# Shaping a minibinder for an SLM4-like protein

This site poses a problem of mixed chemistry. Its helices and strands present hydrophobic and aromatic side chains among lysines, an aspartate and exposed backbone, so a binder must cover greasy surface while still satisfying polar groups. The target is a Kazachstania protein, possibly a single domain, similar to SLM4 of the Saccharomyces cerevisiae EGO complex.

Target sequence: MIHGGYIEDLLHQTLKPITIDSQQLQIQSAVLLSIKNGSVLSYSTNLDLVDITNSNNNETSLKMMTLLCKDKWDENENDDPEPHYIFKFNSFETKIYNYEIENLHACITQIPNSDLLLLLTADPIFPYGLLTLKMKYLLKSCNSLINYKLNSNE

Starting minibinder, 68 residues: GKKMISLEEFIKIFFSDDYPEDFEEDAKWIWNSLLKYLGKDDPDSLVSEEELYDFLKNNINIDPDFLQ

Predicted complex (target, then binder):
């Protein structure tokens, strides 16, 4: 069973601003999703959630972006592979893909041997290599989810 | 002895031997930020593990415990 508070905290920590060469950079959203159907299982976002008139629109936009990335990931895994980074840690390995979708940089990976994907999105000023680095450490933080299988209804 | 880390070793720690070539520019940018953070002017400077871990924790928000 996934503990929602724990995962949300890990995703939130990933969104903290970083400082490189006196610039502050920030990941826009971090999402845990089902590999089976692209449904959002947990997320954290820096999208403008303080604009109360647009709160539901921001969540809908996050879910739509997640489905677009899931579709692209499916295409890459099944039909038309794009360049990817193979990340090896301990006895596990996984592919990390980077996409440009809807004027965002997106980074997506499968938690090894699980039914779970992790997705990070950021403005295009956030370089792919740095986004991949953040994904690598998020993956290591998700060690308890390695081998996690969803039930047939998830 | 105290282990010192070069740019080449930094790249291997974070991107491994089979990283995409375009990540090298990103790694160099991060490395130069690390040197500035430490006040080191020489681009061929070496960095201790402790200095690297401090930078990662305070600027990149990466827990150094995950480097092992």
């Amino acid at each position: 069973m996934i503990h929602g508070g724990y995962i949300e905290d890990l995703l939130h920590q990933t969104l903290k601003p970083i400082t490189i060469d006196s610039q502050q950079l920030q990941i826009q959203s971090a999402v845990l999703l089902s590999i089976k159907n692209g449904s959002v299982l947990s997320y954290s976002t820096n999208l403008d959630l303080v604009d109360i008139t647009n709160s539901n629109n921001n969540e809908t936009s996050l879910k739509m972006m997640t489905l677009l990335c899931k579709d692209k990931w499916d295409e890459n895994e099944n039909d038309d592979p794009e360049p990817h980074y193979i990340f090896k840690f301990n006895s596990f390995e996984t592919k990390i893909y980077n996409y440009e979708i809807e004027n965002l940089h997106a980074c997506i990976t499968q938690i090894p041997n699980s039914d779970l994907l992790l997705l990070l999105t950021a403005d295009p000023i956030f370089p792919y290599g740095l986004l991949t680095l953040k994904m690598k450490y998020l993956l290591k933080s998700c060690n308890s989810l390695i081998n996690y299988k969803l039930n047939s209804n998830e | 002895g105290k282990k010192m880390i070069s740019l080449e070793e930094f790249i291997k720690i974070f991107f491994s031997d089979d990283y995409p070539e375009d990540f090298e520019e990103d790694a160099k940018w991060i490395w130069n930020s690390l040197l500035k953070y430490l006040g080191k002017d020489d681009p061929d400077s070496l960095v201790s593990e402790e200095e690297l871990y401090d930078f990662l924790k305070n600027n990149i928000n990466i827990d150094p415990d995950f480097l092992q």

All structures and outcomes here come from computer predictions of the interface, and none is measured. Each variant is made from the best design so far and compared with it. Residues belong to the binder unless marked as the target's.

## N59Q

Problem: Should the N59Q variant bind the target worse than the starting design?

Solution: No, it is predicted to bind about the same. In helix 3, the longer glutamine adds packing on target T19 and keeps the backbone-to-backbone hydrogen bond to it, which needs no particular side chain. N59 stays.

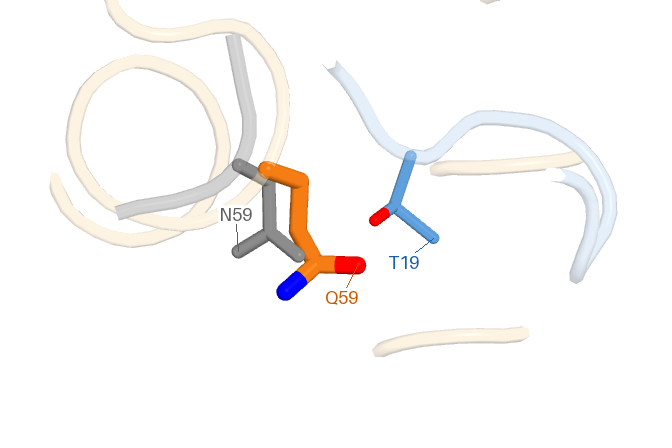
N59Q beside target T19, with the old side chain gray, the new one orange and target residues blue. These views use one predicted model apiece and draw its polar contacts as dashes; the discussion ignores those that don't recur across predictions.

## F55Y

Problem: Does F55Y reduce binding?

Solution: No, predicted binding holds. F55, in helix 3, has no steady target contact, and tyrosine only grazes target T19 and I20, so its hydroxyl seems to add little. I30 loses its packing on target L130. F55 stays.

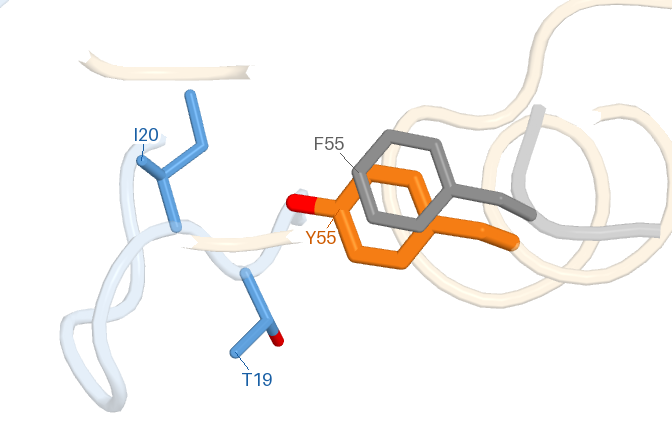
F55Y with target T19 and I20.

## I62A

Problem: Is binding lower or higher after I62A?

Solution: Lower, by prediction. The loop residue I62 packs on target L133 and Y137, whereas alanine only brushes Y137; I30 also leaves target L130. A methyl group is probably too small to cover this hydrophobic patch. I62 stays.

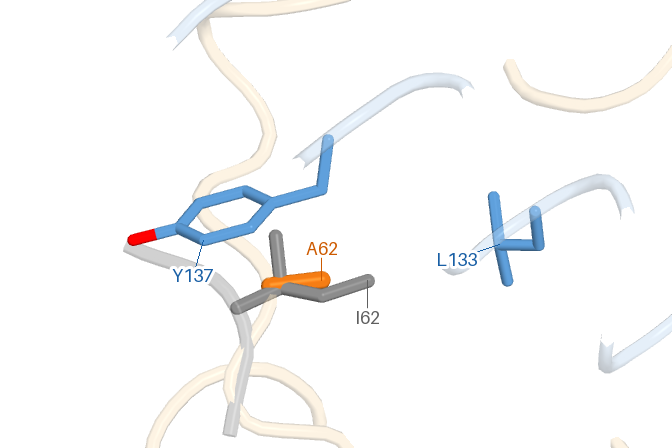
I62A with target L133 and Y137.

## I60Y and N61M

Problem: Should the variant with I60Y and N61M bind worse?

Solution: Yes, far worse in the prediction. At the end of helix 3, position 60 shifts its packing from target I20 to K16. M61 gives up asparagine's hydrogen bond to the target P17 backbone and settles on target I18, I20, L130 and L133.

D63 gains a hydrogen bond to target S141, but I30, N59 and I62 lose their contacts with target I20, T19 and L133, respectively. The new packing seems to displace the old, though neither substitution can be blamed alone. Both are dropped.

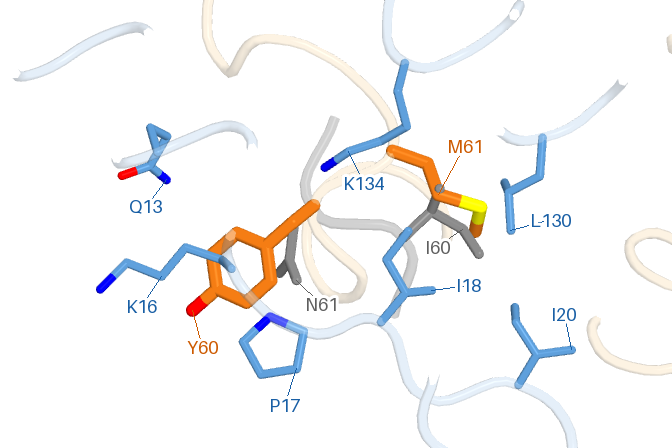
I60Y and N61M near target K16, P17, I18, I20 and L130, with the old binder laid onto the new pose.

## F23W and K36N

Problem: Do F23W and K36N together reduce binding?

Solution: Yes, they reduce predicted binding. In helix 2, the bulkier W23 keeps target G129 and T132 but loses phenylalanine's packing on target Y85 and Y128. N36 replaces a salt bridge to target D21 with a neutral hydrogen bond, and W29 stops packing on that aspartate. Either substitution could be responsible, and neither is kept.

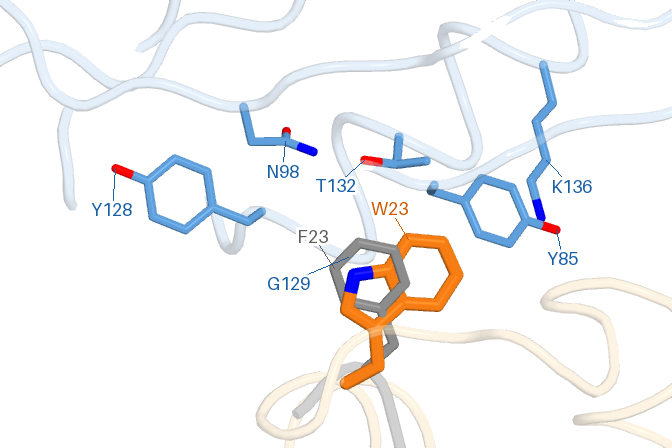
F23W with target Y85, Y128, G129 and T132.

## D26T and N59P

Problem: Is binding lower or higher after D26T and N59P?

Solution: Lower in the model, with the binder in a different pose. D26, in helix 2, packs on target P127 and G129 and hydrogen-bonds to the G129 backbone; T26 only grazes target Y137. P59 leaves target T19 for Y128, G129 and T132. Threonine lacks the carboxylate and proline lacks a backbone NH, so either might unsettle the pose. Both are dropped.

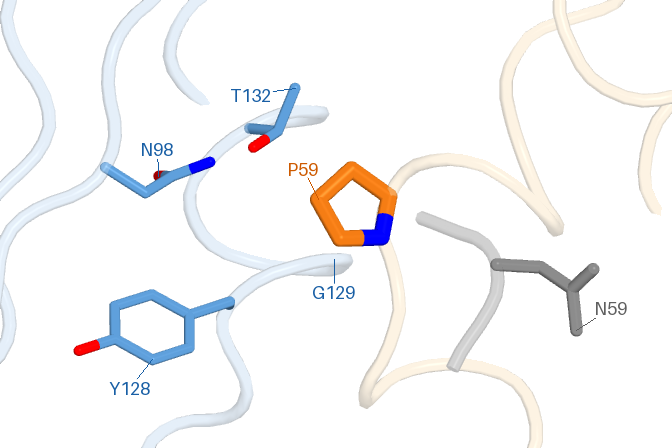
N59P near target Y128, G129 and T132, with the old binder laid onto the new pose.

## F15N and L67V

Problem: Should the variant with F15N and L67V bind worse?

Solution: No, about the same is expected. In helix 1, N15 keeps the backbone hydrogen bond to target Y85 but loses the ring's packing on target G129, which F14 picks up. Other nearby contacts also change hands, perhaps compensating. Near the C-terminus, V67 gives up only a marginal contact with target K140. Neither is kept.

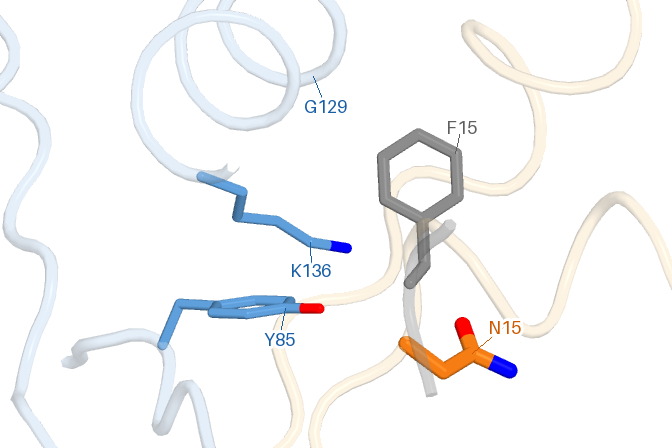
F15N with target Y85, G129 and K136.

## S16V

Problem: Does S16V reduce binding?

Solution: No, computed binding holds. Valine has no hydroxyl, so this loop position loses its hydrogen bond to target Y85. Meanwhile D18 gains packing on target Y85 and a salt bridge to target K136, which may offset the loss. S16 stays.

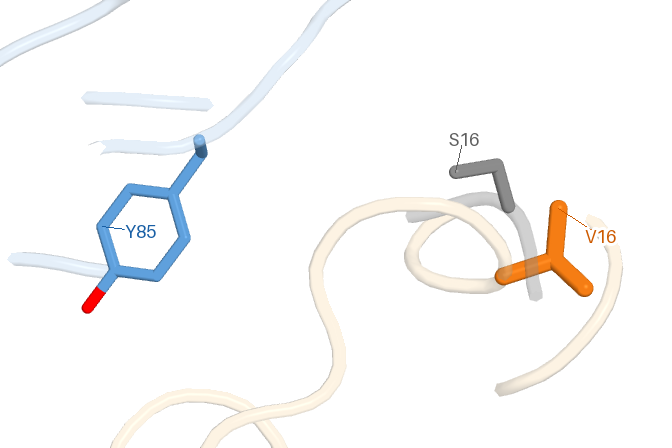
S16V beside target Y85.

## F23E

Problem: Is binding lower or higher after F23E?

Solution: Predicted binding is lower. Glutamate makes only glancing contact with the surface that F23 covers, and F15 loses its packing on target G129. A flexible, charged side chain probably cannot replace a flat hydrophobic ring among target Y85, Y128, G129 and T132. F23 stays.

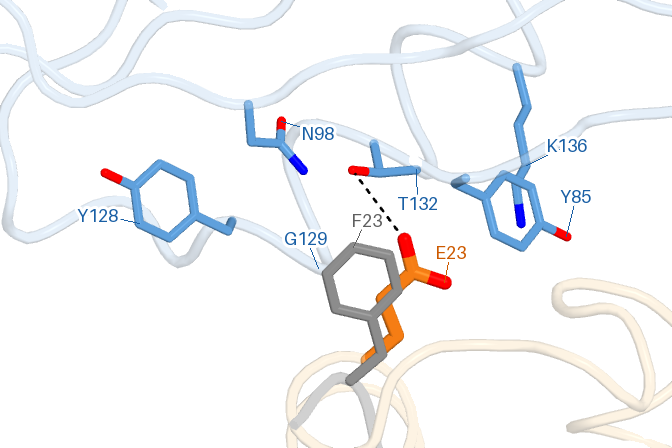
F23E with target Y85, Y128, G129 and T132.

## D18E

Problem: Should the D18E variant bind worse?

Solution: No, it is modelled as about equal. Both acids only skim target Y85 and I86 from their loop, so the extra methylene seems to reach nothing useful. This variant is not kept.

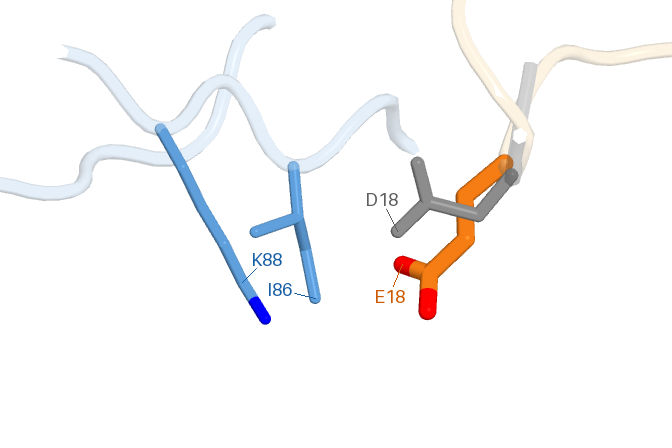
D18E with target I86 and K88.

## I30H and L67A

Problem: Do I30H and L67A together reduce binding?

Solution: Yes, predicted binding falls sharply, and the pose is too uncertain to read contacts from. I30, in helix 2, packs on target I20 and L130, while L67 hardly reaches target K140. A polar imidazole on that hydrophobic patch is the likelier cause, but it is not tested alone. Both are dropped.

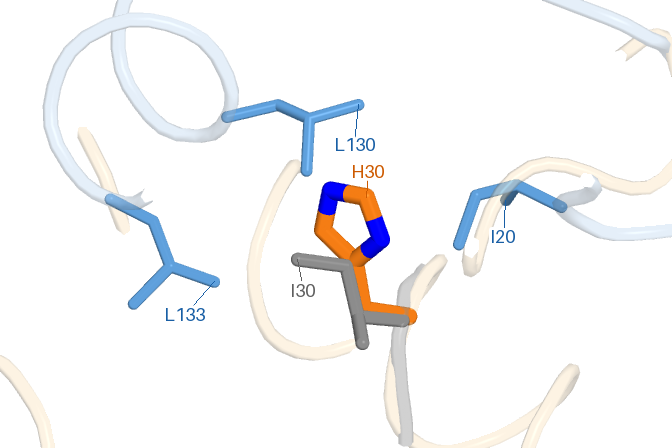
I30H near target I20, L130 and L133, with the variant laid onto the earlier design's pose.

## Y19F and F66M

Problem: Is binding lower or higher after Y19F and F66M?

Solution: Neither; the prediction is essentially unchanged. Both sit in loops. F19 has less contact with target Y85 than tyrosine does. M66 keeps the packing on target Y137 and K140 and the backbone hydrogen bond to K140, and adds target S141. A flexible hydrophobic chain may serve in place of the ring here. Neither is kept.

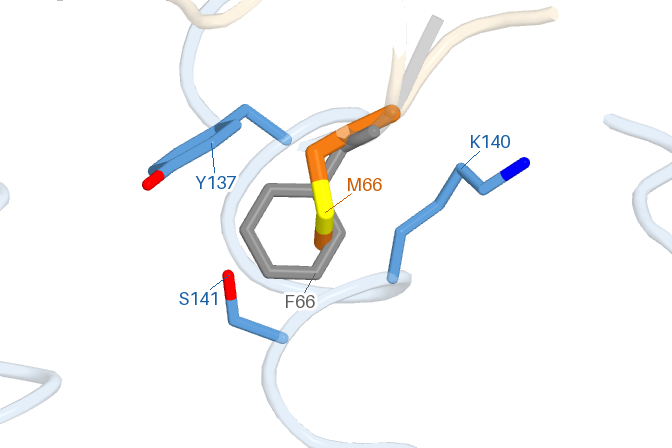
F66M with target Y137, K140 and S141.

## F15Y and D18E

Problem: Should the variant with F15Y and D18E bind worse?

Solution: No, it is predicted to bind better. Y15 retains phenylalanine's contacts, adds packing on target Y85 and hydrogen-bonds to the target G129 backbone, a bond its new hydroxyl makes possible. E18 still only grazes target Y85. Since D18E alone changes little, the tyrosine probably supplies the gain. Both substitutions are carried forward in the new best design so far.

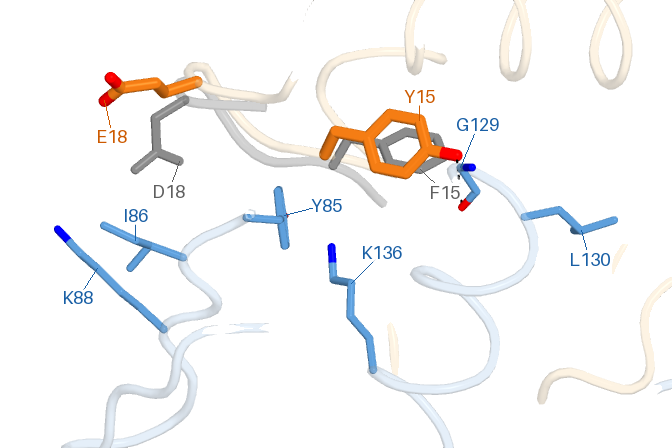
F15Y and D18E with target Y85, I86, G129 and K136.

## D26S and N59A

Problem: Do D26S and N59A together reduce binding?

Solution: Yes, greatly, according to the prediction, which finds no reliable pose. Serine is shorter than the aspartate that reaches the target G129 backbone, and alanine offers less to pack on target T19. Alanine can still make a backbone hydrogen bond, so suspicion leans toward D26S, without proof. Both are dropped.

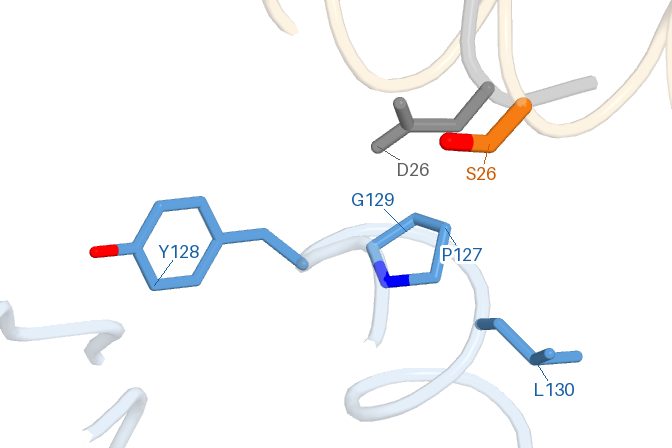
D26S with target P127, Y128, G129 and L130.

## L67Y

Problem: Is binding lower or higher after L67Y?

Solution: It is computed to be lower. Tyrosine exchanges leucine's faint contact with target K140 for packing on target L133. The contacts do not explain the decline, though the ring may intrude where F14 and I62 already pack. L67 stays.

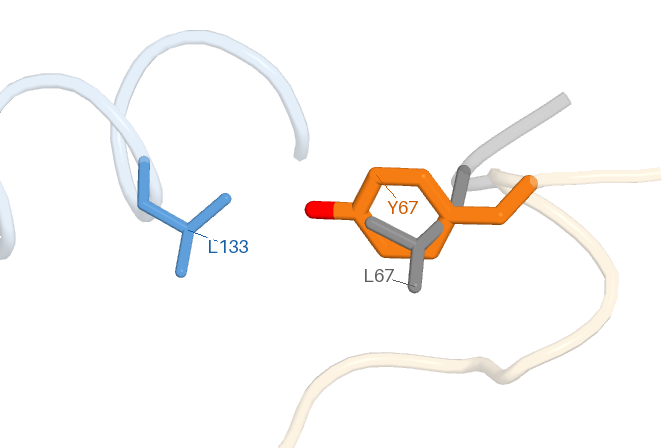
L67Y beside target L133.

## K36W and D63N

Problem: Should the variant with K36W and D63N bind worse?

Solution: Yes, it is expected to be far worse. W36 loses the salt bridge to target D21 and only brushes target S22. In the loop after helix 3, N63 packs on target Y137 as aspartate does. The visible loss is at position 36, but both substitutions remove a charge, and their effects cannot be separated. Neither is kept.

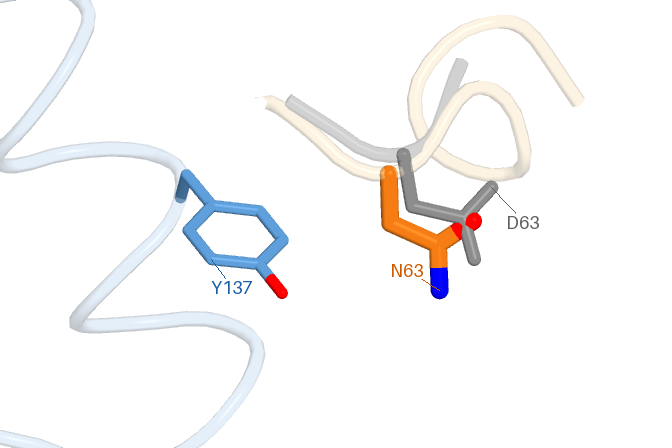
D63N beside target Y137.

## F14L

Problem: Does F14L reduce binding?

Solution: No, it increases predicted binding. In helix 1, leucine keeps both the packing on target L133 and the backbone hydrogen bond to target K136, while I30 loses contact with target L130. No new contact explains the gain; the smaller aliphatic side chain may simply fit more comfortably. F14L is carried forward.

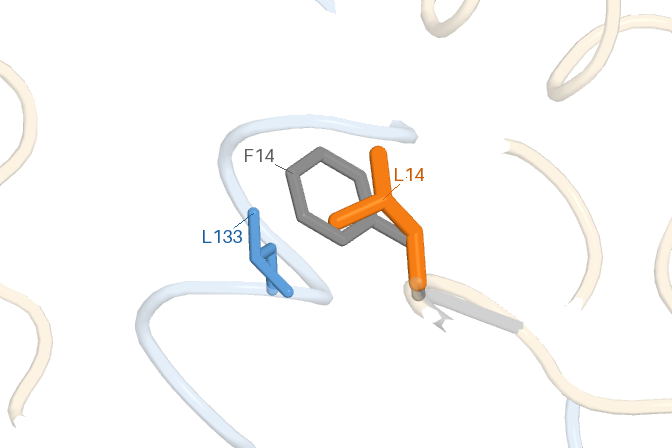
F14L beside target L133.

## D26Q

Problem: Is binding lower or higher after D26Q?

Solution: Much lower, by prediction. Glutamine still packs on target P127 and hydrogen-bonds to the backbone of target G129, and now L130 too, but stops packing on G129. L67 replaces D63 against target Y137. These target residues begin a helix, where exposed backbone NH groups often favor a short, negatively charged partner. That would fit the poorer predictions with threonine and serine as well. D26 stays.

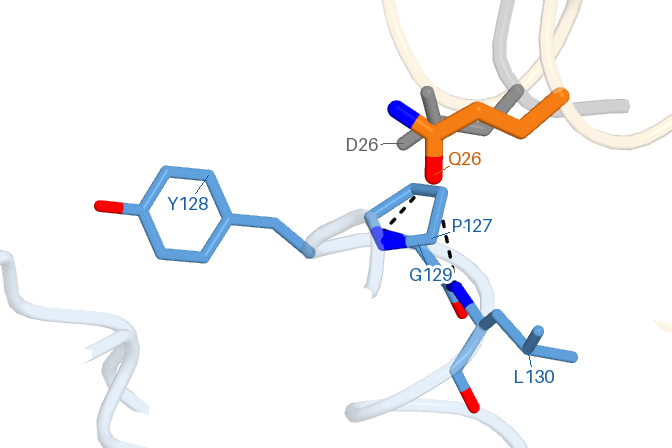
D26Q with target P127, Y128, G129 and L130.

## What this target wants from a binder

The best design overall carries F14L, F15Y and D18E. It is predicted to bind far better than the start, with a confidently modelled interface.

Final sequence: GKKMISLEEFIKILYSDEYPEDFEEDAKWIWNSLLKYLGKDDPDSLVSEEELYDFLKNNINIDPDFLQ

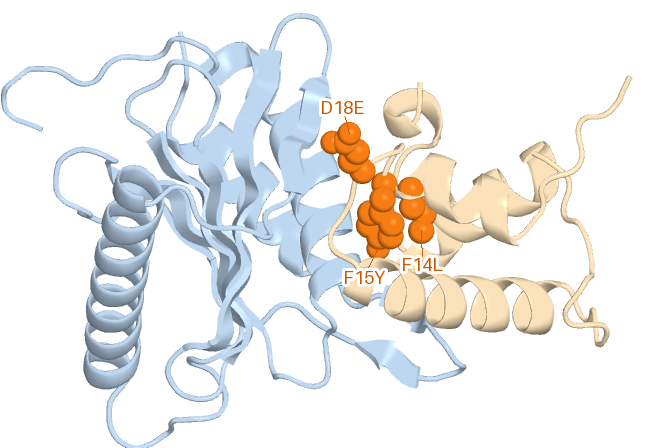
The final complex, with the target pale blue, the binder pale orange and the side chains that differ from the start as orange spheres.

The predictions favor a binder built around the target helix that runs from Y128 to K140. At its beginning they favor aspartate at 26, phenylalanine at 23, and a tyrosine at 15 that combines packing on target Y85 with a hydrogen bond to the G129 backbone. Further along, they favor leucine at 14 against target L133 and isoleucine at 62 against target L133 and Y137.

On the neighboring strand and loop, the models support keeping hydrophobic W29 and I30 over target I20, lysine at 36 near target D21 and S22, and the backbone hydrogen bonds around N59, I60 and N61. This evidence is weaker, since W29 is never varied and the losses here come from paired substitutions. Positions 16, 18, 19, 55 and 66 appear to tolerate the changes tried.

The predictions argue against replacing D26 with a neutral side chain, putting an acid at 23, shrinking I62 to alanine or placing tyrosine at 67. They also discourage adding hydrophobic bulk at 60 and 61 together, where new contacts come at the expense of existing ones.